The starting design is a 112-residue nanobody modelled against DNA replication licensing factor Mcm7-like isoform X1 from Neoptera, or possibly one domain of it. All structures here are predictions, and every effect on binding is computed from them rather than measured.

Target sequence: MSKASLATSQPTVRGQTVFDRIFNTIQQFAGTNKVVKLAEVREQCASKGFGPDLIEECIESYEELNVWQVNQARTTLTFV

Starting nanobody: EVQLVESGGGLVQAGGSLRLSCVASGIITDDNNMAWYRQPPGNERDWVATILRGFTSYADSVKGRFTVSRDNAKNTLYLQMNSLEPEDTATYYCWDRKNSIWGQGTLVTVSS

Co-folded model of the target and the binder:
Amino acid sequence: MSKASLATSQPTVRGQTVFDRIFNTIQQFAGTNKVVKLAEVREQCASKGFGPDLIEECIESYEELNVWQVNQARTTLTFV
Amino acid sequence: EVQLVESGGGLVQAGGSLRLSCVASGIITDDNNMAWYRQPPGNERDWVATILRGFTSYADSVKGRFTVSRDNAKNTLYLQMNSLEPEDTATYYCWDRKNSIWGQGTLVTVSS
Repeated sequence: MSKASLATSQPTVRGQTVFDRIFNTIQQFAGTNKVVKLAEVREQCASKGFGPDLIEECIESYEELNVWQVNQARTTLTFV
Repeated sequence: EVQLVESGGGLVQAGGSLRLSCVASGIITDDNNMAWYRQPPGNERDWVATILRGFTSYADSVKGRFTVSRDNAKNTLYLQMNSLEPEDTATYYCWDRKNSIWGQGTLVTVSS
């Protein structure tokens, strides 16, 4: 992961504001659905201008927090 | 069967504060993914805030002004709303994602 990508996101706290913005995008896209396709999640986030590395870091970070689960093939995201 | 009942809504002037409560009839824990939504008059229901364990997240429009919290001993979810703006006028709903259950809503009207 490039350290420069975290520095270019313009957050007040490194990573936190960008991850919150990516989460907001995913939450808005998913609505009340329990399961969403990661391909669609990535498209929605990319359309908002987020880089692919930051999108994946956000998905992984909230996976570690058990906010959602991602299948082994990394094709679907399921909210807990 | 879990039911959610919101309260604390009302009329408030811009710049004011309100604290909403959502009381669950069944047991909710830190493992319940809970959220606040709001529906402005004539508009769709919009996500406001999420809480799951220690994780919280907020819509951009409320970040820094609203705080979600829970008191598991009281089976209650809270939304502290500060620096209210007329655009915050809406019916506010709590939602238990785990059980797919909505409350009935509580109306918040912010006057200028």

Numbering runs sequentially along each chain and follows no antibody scheme. The nanobody meets the target with its framework as well as its three binding loops, the CDRs. In CDR2, Leu52 rests against target Val67 and Val80, Phe55 against target Phe23, Tyr62 and Val67, and Ser57 against target Phe23. Framework Trp47 lies along the target helix bearing Phe23, Asn24 and Gln27. Binder Tyr37, Trp95 and Trp102 gather around Thr32 in a target loop, while binder Arg97 hydrogen-bonds to that loop's backbone.

This design is the first baseline. Each candidate is made from the baseline, meaning the best design so far, and compared with it.

## Candidate 1: Phe55 and Ser100

Leucine in place of Phe55 in CDR2, with tryptophan in place of Ser100 in CDR3, is computed to be unfavorable. Leucine stays hydrophobic but lacks the ring that lies against target Phe23, Tyr62 and Val67. Ser100 has no steady partner to lose. The candidate cannot be placed reliably on the target, so its new contacts are unknown and neither replacement can be singled out.

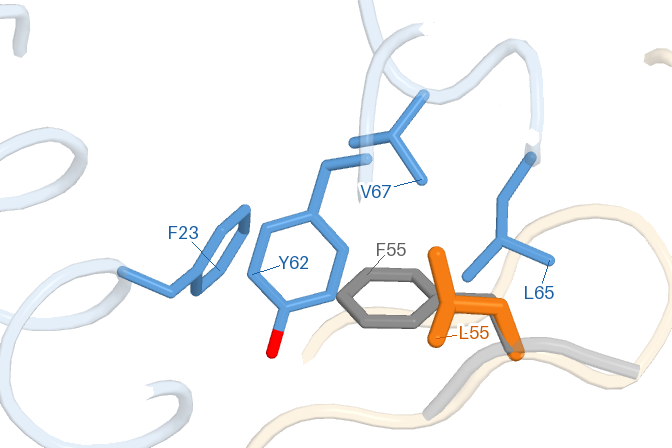
Leucine in place of Phe55, laid onto the baseline pose near target Phe23, Tyr62 and Val67, with the old side chain gray, the new one orange and target residues blue. These views use one predicted model apiece and draw its polar contacts as dashes; some don't hold up in repeat predictions, and the text doesn't count them.

## Candidate 2: Tyr58 and Arg97

With asparagine in place of Tyr58 and aspartate in place of Arg97, the design comes out behind in the prediction. Tyr58, in CDR2, hydrogen-bonds to target Asn24 through its backbone, which asparagine could also do. Arg97, in CDR3, bonds to target Gln27 and the backbone of target Gly31 and Asn33, and leans on target Phe79. No trustworthy pose emerges, but a short, negative aspartate is unlikely to substitute for this long hydrogen-bond donor.

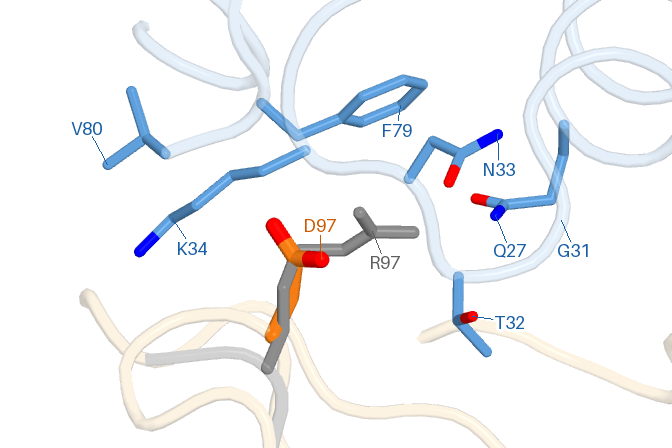
Aspartate in place of Arg97, with target Gln27, Gly31, Asn33 and Phe79.

## Candidate 3: Phe55 and Ser100

Tyrosine in place of Phe55 and lysine in place of Ser100 are together predicted to be harmful. Tyrosine adds only a hydroxyl to the ring beside target Phe23, Tyr62 and Val67, yet the binder's placement becomes uncertain. With a new charge arriving in CDR3 as well, the hydroxyl cannot be assumed responsible.

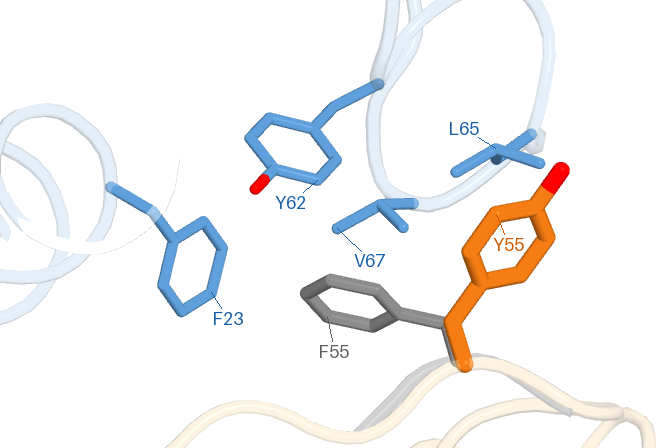
Tyrosine in place of Phe55, overlaid on the baseline pose beside target Phe23, Tyr62 and Val67.

## Candidate 4: Leu52

A design with phenylalanine in place of Leu52 is expected to be a weaker binder. This CDR2 leucine fits against target Val67 and Val80. A larger, rigid ring may suit those small branched side chains less well, though there is no dependable pose in which to check.

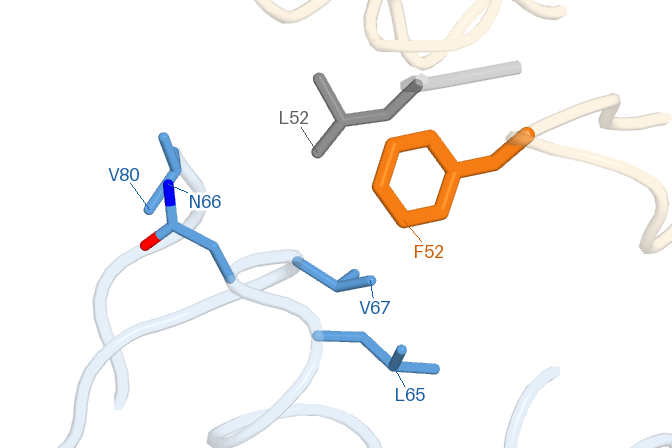
Phenylalanine in place of Leu52, near target Val67 and Val80.

## Candidate 5: Phe55

Glycine in place of Phe55 is computed to be unfavorable. It removes the side chain that touches target Phe23, Tyr62 and Val67, and the prediction settles on no clear arrangement. Lost hydrophobic packing and a more flexible CDR2 are both plausible causes.

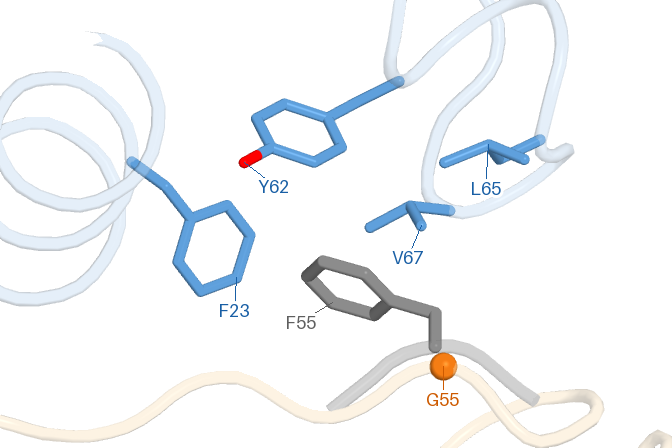
Glycine in place of Phe55, laid onto the baseline pose by target Phe23, Tyr62 and Val67.

## Candidate 6: Leu52 and Phe55

Isoleucine in place of Leu52, paired with lysine in place of Phe55, comes out behind in the prediction. Both original residues touch target Val67 within a largely hydrophobic patch. Isoleucine moves a branch point, and lysine brings a charge that is costly to bury. Either could matter, and the new contacts cannot be read with confidence.

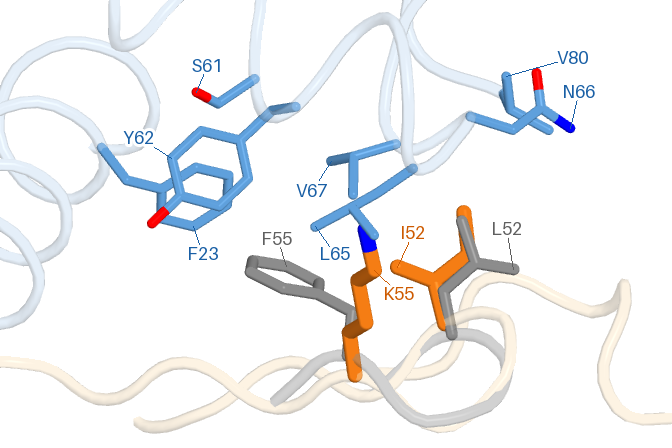
Isoleucine in place of Leu52 and lysine in place of Phe55, overlaid on the baseline pose with target Phe23, Tyr62, Val67 and Val80.

## Candidate 7: Phe55 and Ser100

Putting lysine in place of both Phe55 and Ser100 is predicted to be harmful. The ring against target Phe23, Tyr62 and Val67 again gives way to a flexible, charged chain, and the docking is again unreliable. A mismatch with that patch is a reasonable inference, but Lys100 may contribute.

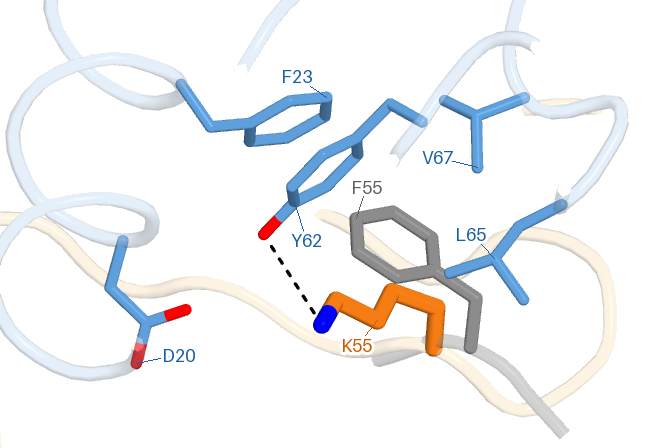
Lysine in place of Phe55, with target Asp20, Phe23, Tyr62 and Val67.

## Candidate 8: Asn33 and Ser57

Leucine in place of binder Asn33 and glutamine in place of Ser57 give what is expected to be a weaker binder. The CDR1 asparagine hydrogen-bonds to the backbone of target Val80, which a leucine side chain cannot do. Glutamine puts a longer polar group where serine meets target Phe23. The pose is unresolved, and the two effects cannot be separated.

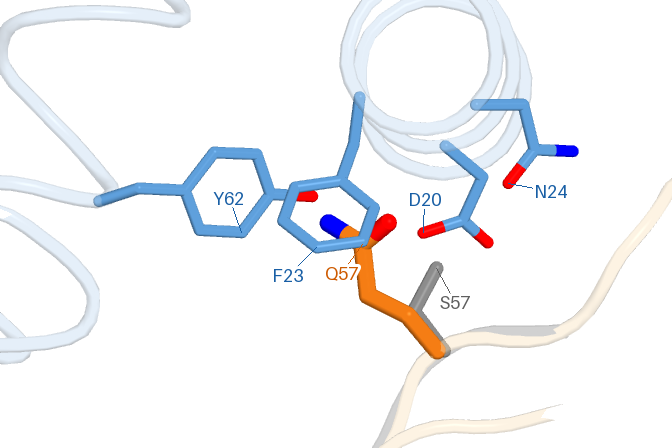
Glutamine in place of Ser57, laid onto the baseline pose near target Asp20, Phe23, Asn24 and Tyr62.

## Candidate 9: Ser100

On its own, lysine in place of Ser100 is computed to be unfavorable. The serine makes no consistent contact and the variant has no reliable placement, so contacts do not explain the result. It does show why candidates 3 and 7, which also carry Lys100, cannot be blamed on position 55 alone. The starting design is still the baseline.

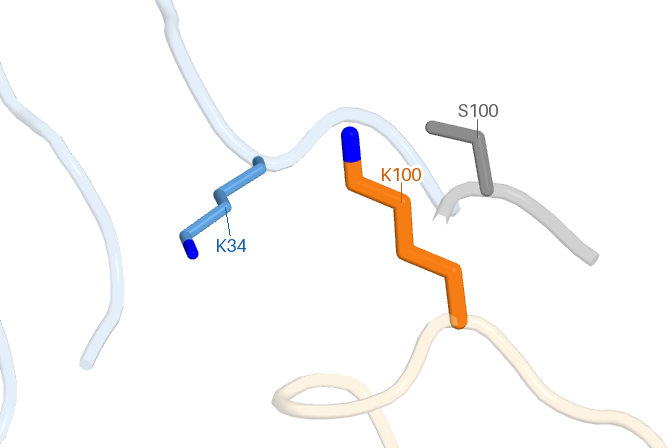
Lysine in place of Ser100, with target Lys34.

## Candidate 10: Ser57 and Ser100

With tryptophan in place of Ser57 and lysine in place of Ser100, the design comes out far ahead in the prediction. Where serine touches only target Phe23, tryptophan lies against target Asp20, Phe23, Tyr62 and Val67 and hydrogen-bonds to Tyr62. Its broad indole ring, which carries a hydrogen-bond donor, seems well suited to this partly aromatic surface. Its neighbours adjust: binder Phe55 leaves target Phe23 and Tyr62 for Leu65, and binder Arg53 gains a bond to that leucine's backbone.

Lys100 finds no lasting partner. Since Trp57 is the only difference from candidate 9, the gain can be attributed to the tryptophan. Both replacements pass into the new baseline.

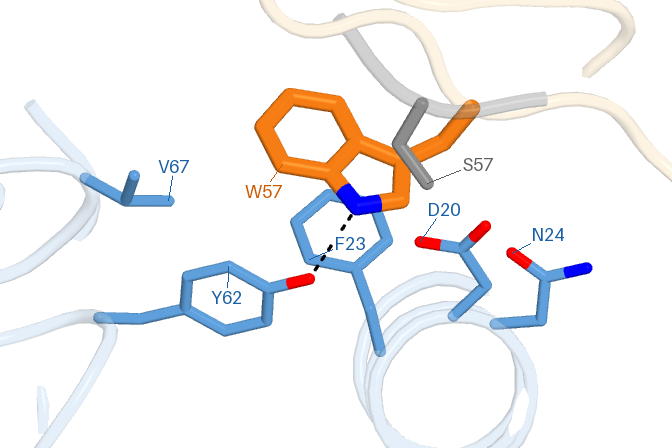
Tryptophan in place of Ser57, among target Asp20, Phe23, Tyr62 and Val67.

## Candidate 11: Gly54

Aspartate in place of Gly54 is predicted to be helpful. Neither residue holds a steady contact with the target, but nearby binder Leu52 regains the packing against target Val80 seen in the starting design. The effect may be indirect, perhaps because replacing glycine restricts the shape of CDR2. Asp54 joins Trp57 and Lys100 in the baseline.

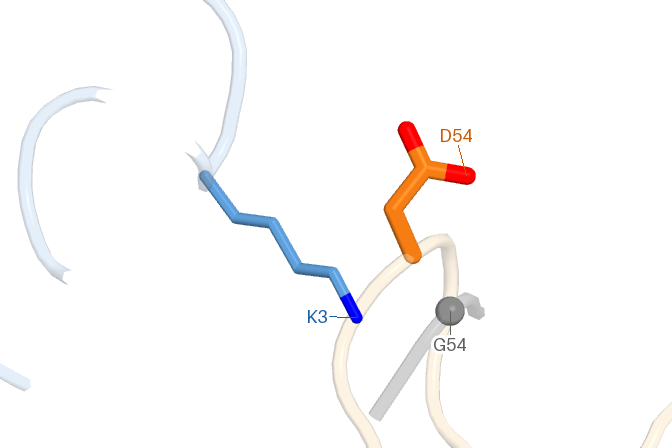
Aspartate in place of Gly54, with target Lys3.

## Candidate 12: Leu52

Tryptophan in place of Leu52 is computed to be strongly unfavorable. The ring keeps contact with target Val67 and reaches Leu65 and Asn66, but gives up Val80. Binder Asn33 loses its hydrogen bond to the backbone of target Val80, and binder Arg53 loses its bonds to the backbone of target Leu65 and Asn66. New contacts, from binder Trp47 to target Gln28 and binder Trp57 to target Asp20, apparently do not compensate. Together with candidate 4, this suggests that aromatic rings are too bulky here.

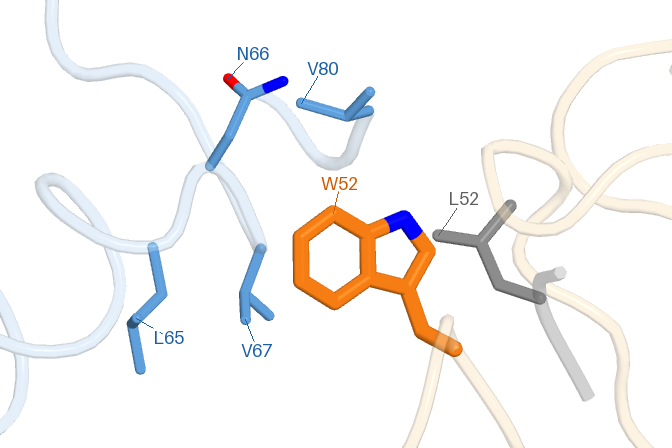
Tryptophan in place of Leu52, beside target Leu65, Asn66, Val67 and Val80.

## Candidate 13: Asp54

The candidate with tryptophan in place of Asp54 comes out behind in the prediction. Aspartate has no regular partner on the target, and tryptophan only grazes target Pro11. A large hydrophobic ring is probably left mostly exposed where a small polar group is more comfortable.

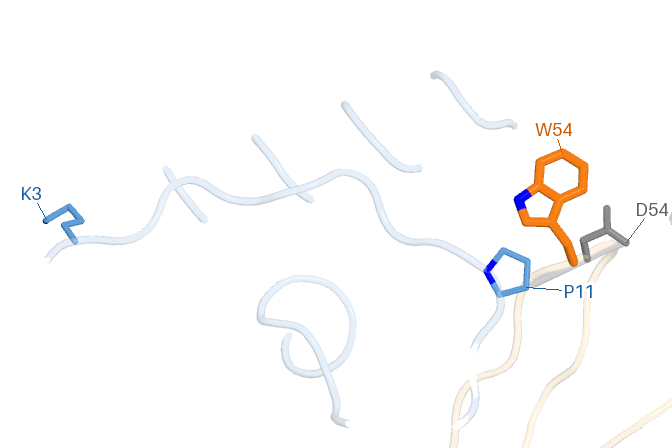
Tryptophan in place of Asp54, with target Lys3 and Pro11.

## Candidate 14: Trp57

With glutamine in place of Trp57, the nanobody is expected to be a much weaker binder. Glutamine can donate a hydrogen bond but has no broad ring to cover target Phe23, Tyr62 and Val67, and no convincing pose remains. Hydrogen-bonding ability alone appears insufficient here.

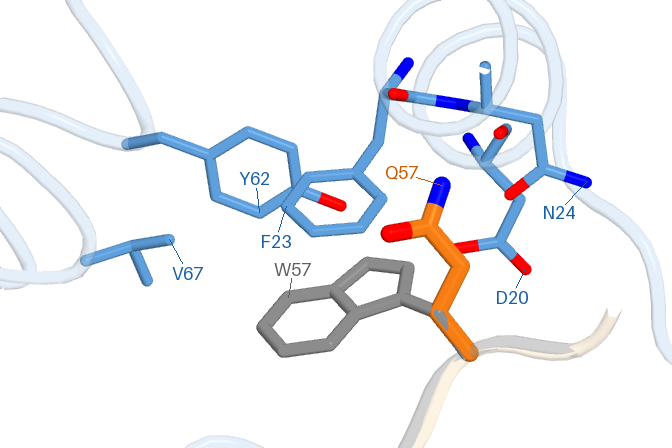
Glutamine in place of Trp57, overlaid on the baseline pose with target Asp20, Phe23, Tyr62 and Val67.

## Candidate 15: Thr50 and Arg97

Asparagine in place of Thr50, combined with isoleucine in place of Arg97, is predicted to be very harmful. Thr50, in CDR2, only brushes target Gln27, whereas Arg97 bonds to it and to the neighbouring loop's backbone. Isoleucine's side chain can make none of those bonds. That makes it the likelier cause, though the pose is uncertain and neither replacement is tested alone.

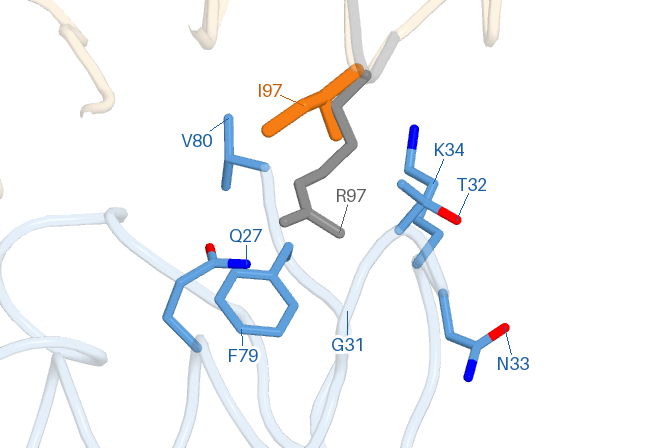
Isoleucine in place of Arg97, laid onto the baseline pose near target Gln27, Gly31, Asn33 and Phe79.

## Candidate 16: Arg53 and Trp57

Lysine in place of Arg53 and glutamine in place of Trp57 come out far behind in the prediction. Lysine keeps the charge but lacks the forked group with which arginine can bridge backbone atoms, here those of target Leu65 and Asn66. The new interface cannot be modelled reliably. Because Gln57 alone already causes a large predicted loss, little is learned about Lys53.

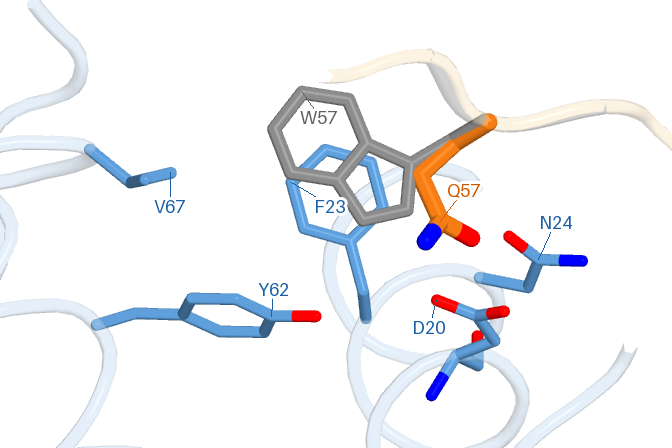
Glutamine in place of Trp57, set onto the baseline pose beside target Phe23, Tyr62 and Val67.

## Candidate 17: Trp57

Serine in place of Trp57, a return to the starting residue, is computed to be highly unfavorable. Serine keeps only the contact with target Phe23, losing Asp20, Tyr62 and Val67. The binder also shifts, with its Leu52 leaving target Val67 and its Phe55 leaving target Leu65. Trp57 thus seems to position its neighbours as well as making contacts of its own.

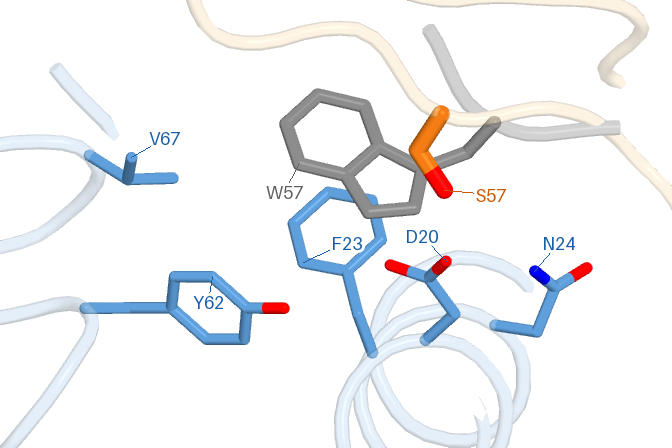
Serine in place of Trp57, with target Asp20, Phe23, Tyr62 and Val67.

## Candidate 18: Phe55 and Trp57

A nanobody with tyrosine in place of Phe55 and glutamine in place of Trp57 is expected to be a far weaker binder. In this baseline, Phe55 rests on target Leu65 and Val67, next to the surface that Trp57 covers. The variant has no well-defined placement. Losing the tryptophan could account for the result, leaving tyrosine's own effect unknown.

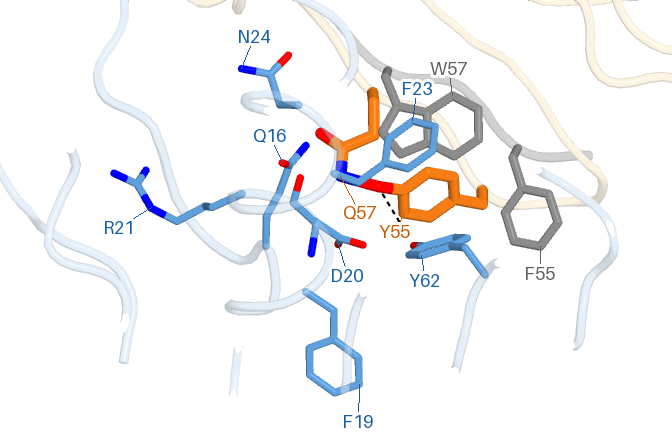
Tyrosine in place of Phe55 and glutamine in place of Trp57, with target Asp20, Phe23, Asn24 and Tyr62.

## Candidate 19: Tyr58 and Arg97

Phenylalanine in place of Tyr58, with serine in place of Arg97, is predicted to be severely harmful. Phenylalanine could in principle keep the backbone bond to target Asn24, while serine is too short to span target Gln27, Gly31, Asn33 and Phe79 as arginine does. Suspicion falls on position 97, but the paired replacements and an unreliable pose leave this an inference.

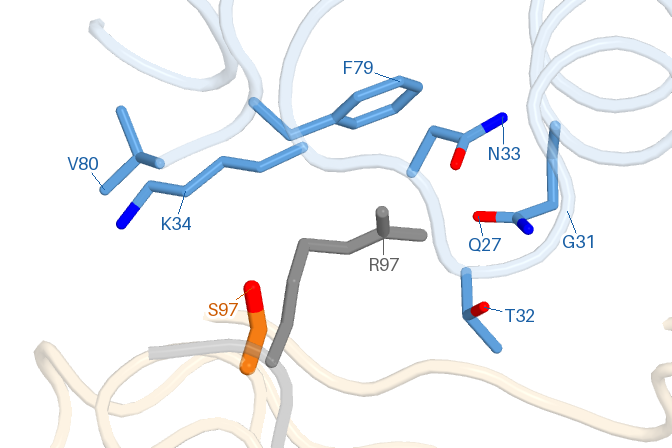
Serine in place of Arg97, overlaid on the baseline pose with target Gln27, Gly31, Asn33 and Phe79.

## The resulting design

The best design is candidate 11, with aspartate in place of Gly54, tryptophan in place of Ser57 and lysine in place of Ser100. It comes out far ahead of the start in the prediction, although its modelled interface is only moderately confident.

Final sequence: EVQLVESGGGLVQAGGSLRLSCVASGIITDDNNMAWYRQPPGNERDWVATILRDFTWYADSVKGRFTVSRDNAKNTLYLQMNSLEPEDTATYYCWDRKNKIWGQGTLVTVSS

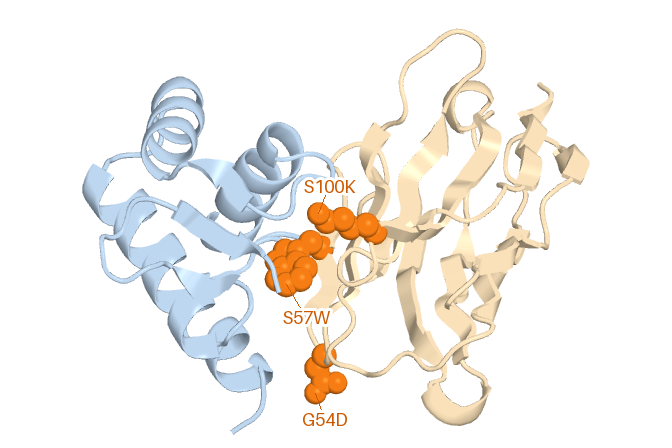
The whole final complex, with the target pale blue, the binder pale orange and the side chains that differ from the start as orange spheres.

## What this target wants

The predictions most clearly favor tryptophan at binder position 57, covering target Asp20, Phe23, Tyr62 and Val67 and hydrogen-bonding to Tyr62. Around it, they favor a medium-sized leucine at 52 for target Val67 and Val80, and keeping the hydrophobic Phe55 for target Leu65 and Val67. At 54, aspartate fares better than glycine or tryptophan, apparently indirectly. Lys100 is carried along with no evidence of a benefit of its own.

The favored design also offers hydrogen bonds to the target's backbone through binder Asn33, Arg53 and Arg97. Every candidate lacking Arg97 falls behind, though none of these residues is replaced alone. Binder Trp47 on the target helix, and Tyr37, Trp95 and Trp102 around target Thr32, are part of both the starting and final interfaces but remain untested.

The predictions argue against serine or glutamine at 57, aromatic bulk at 52, stripping the side chain from 55 and, less certainly, giving up the long hydrogen-bond donor at 97.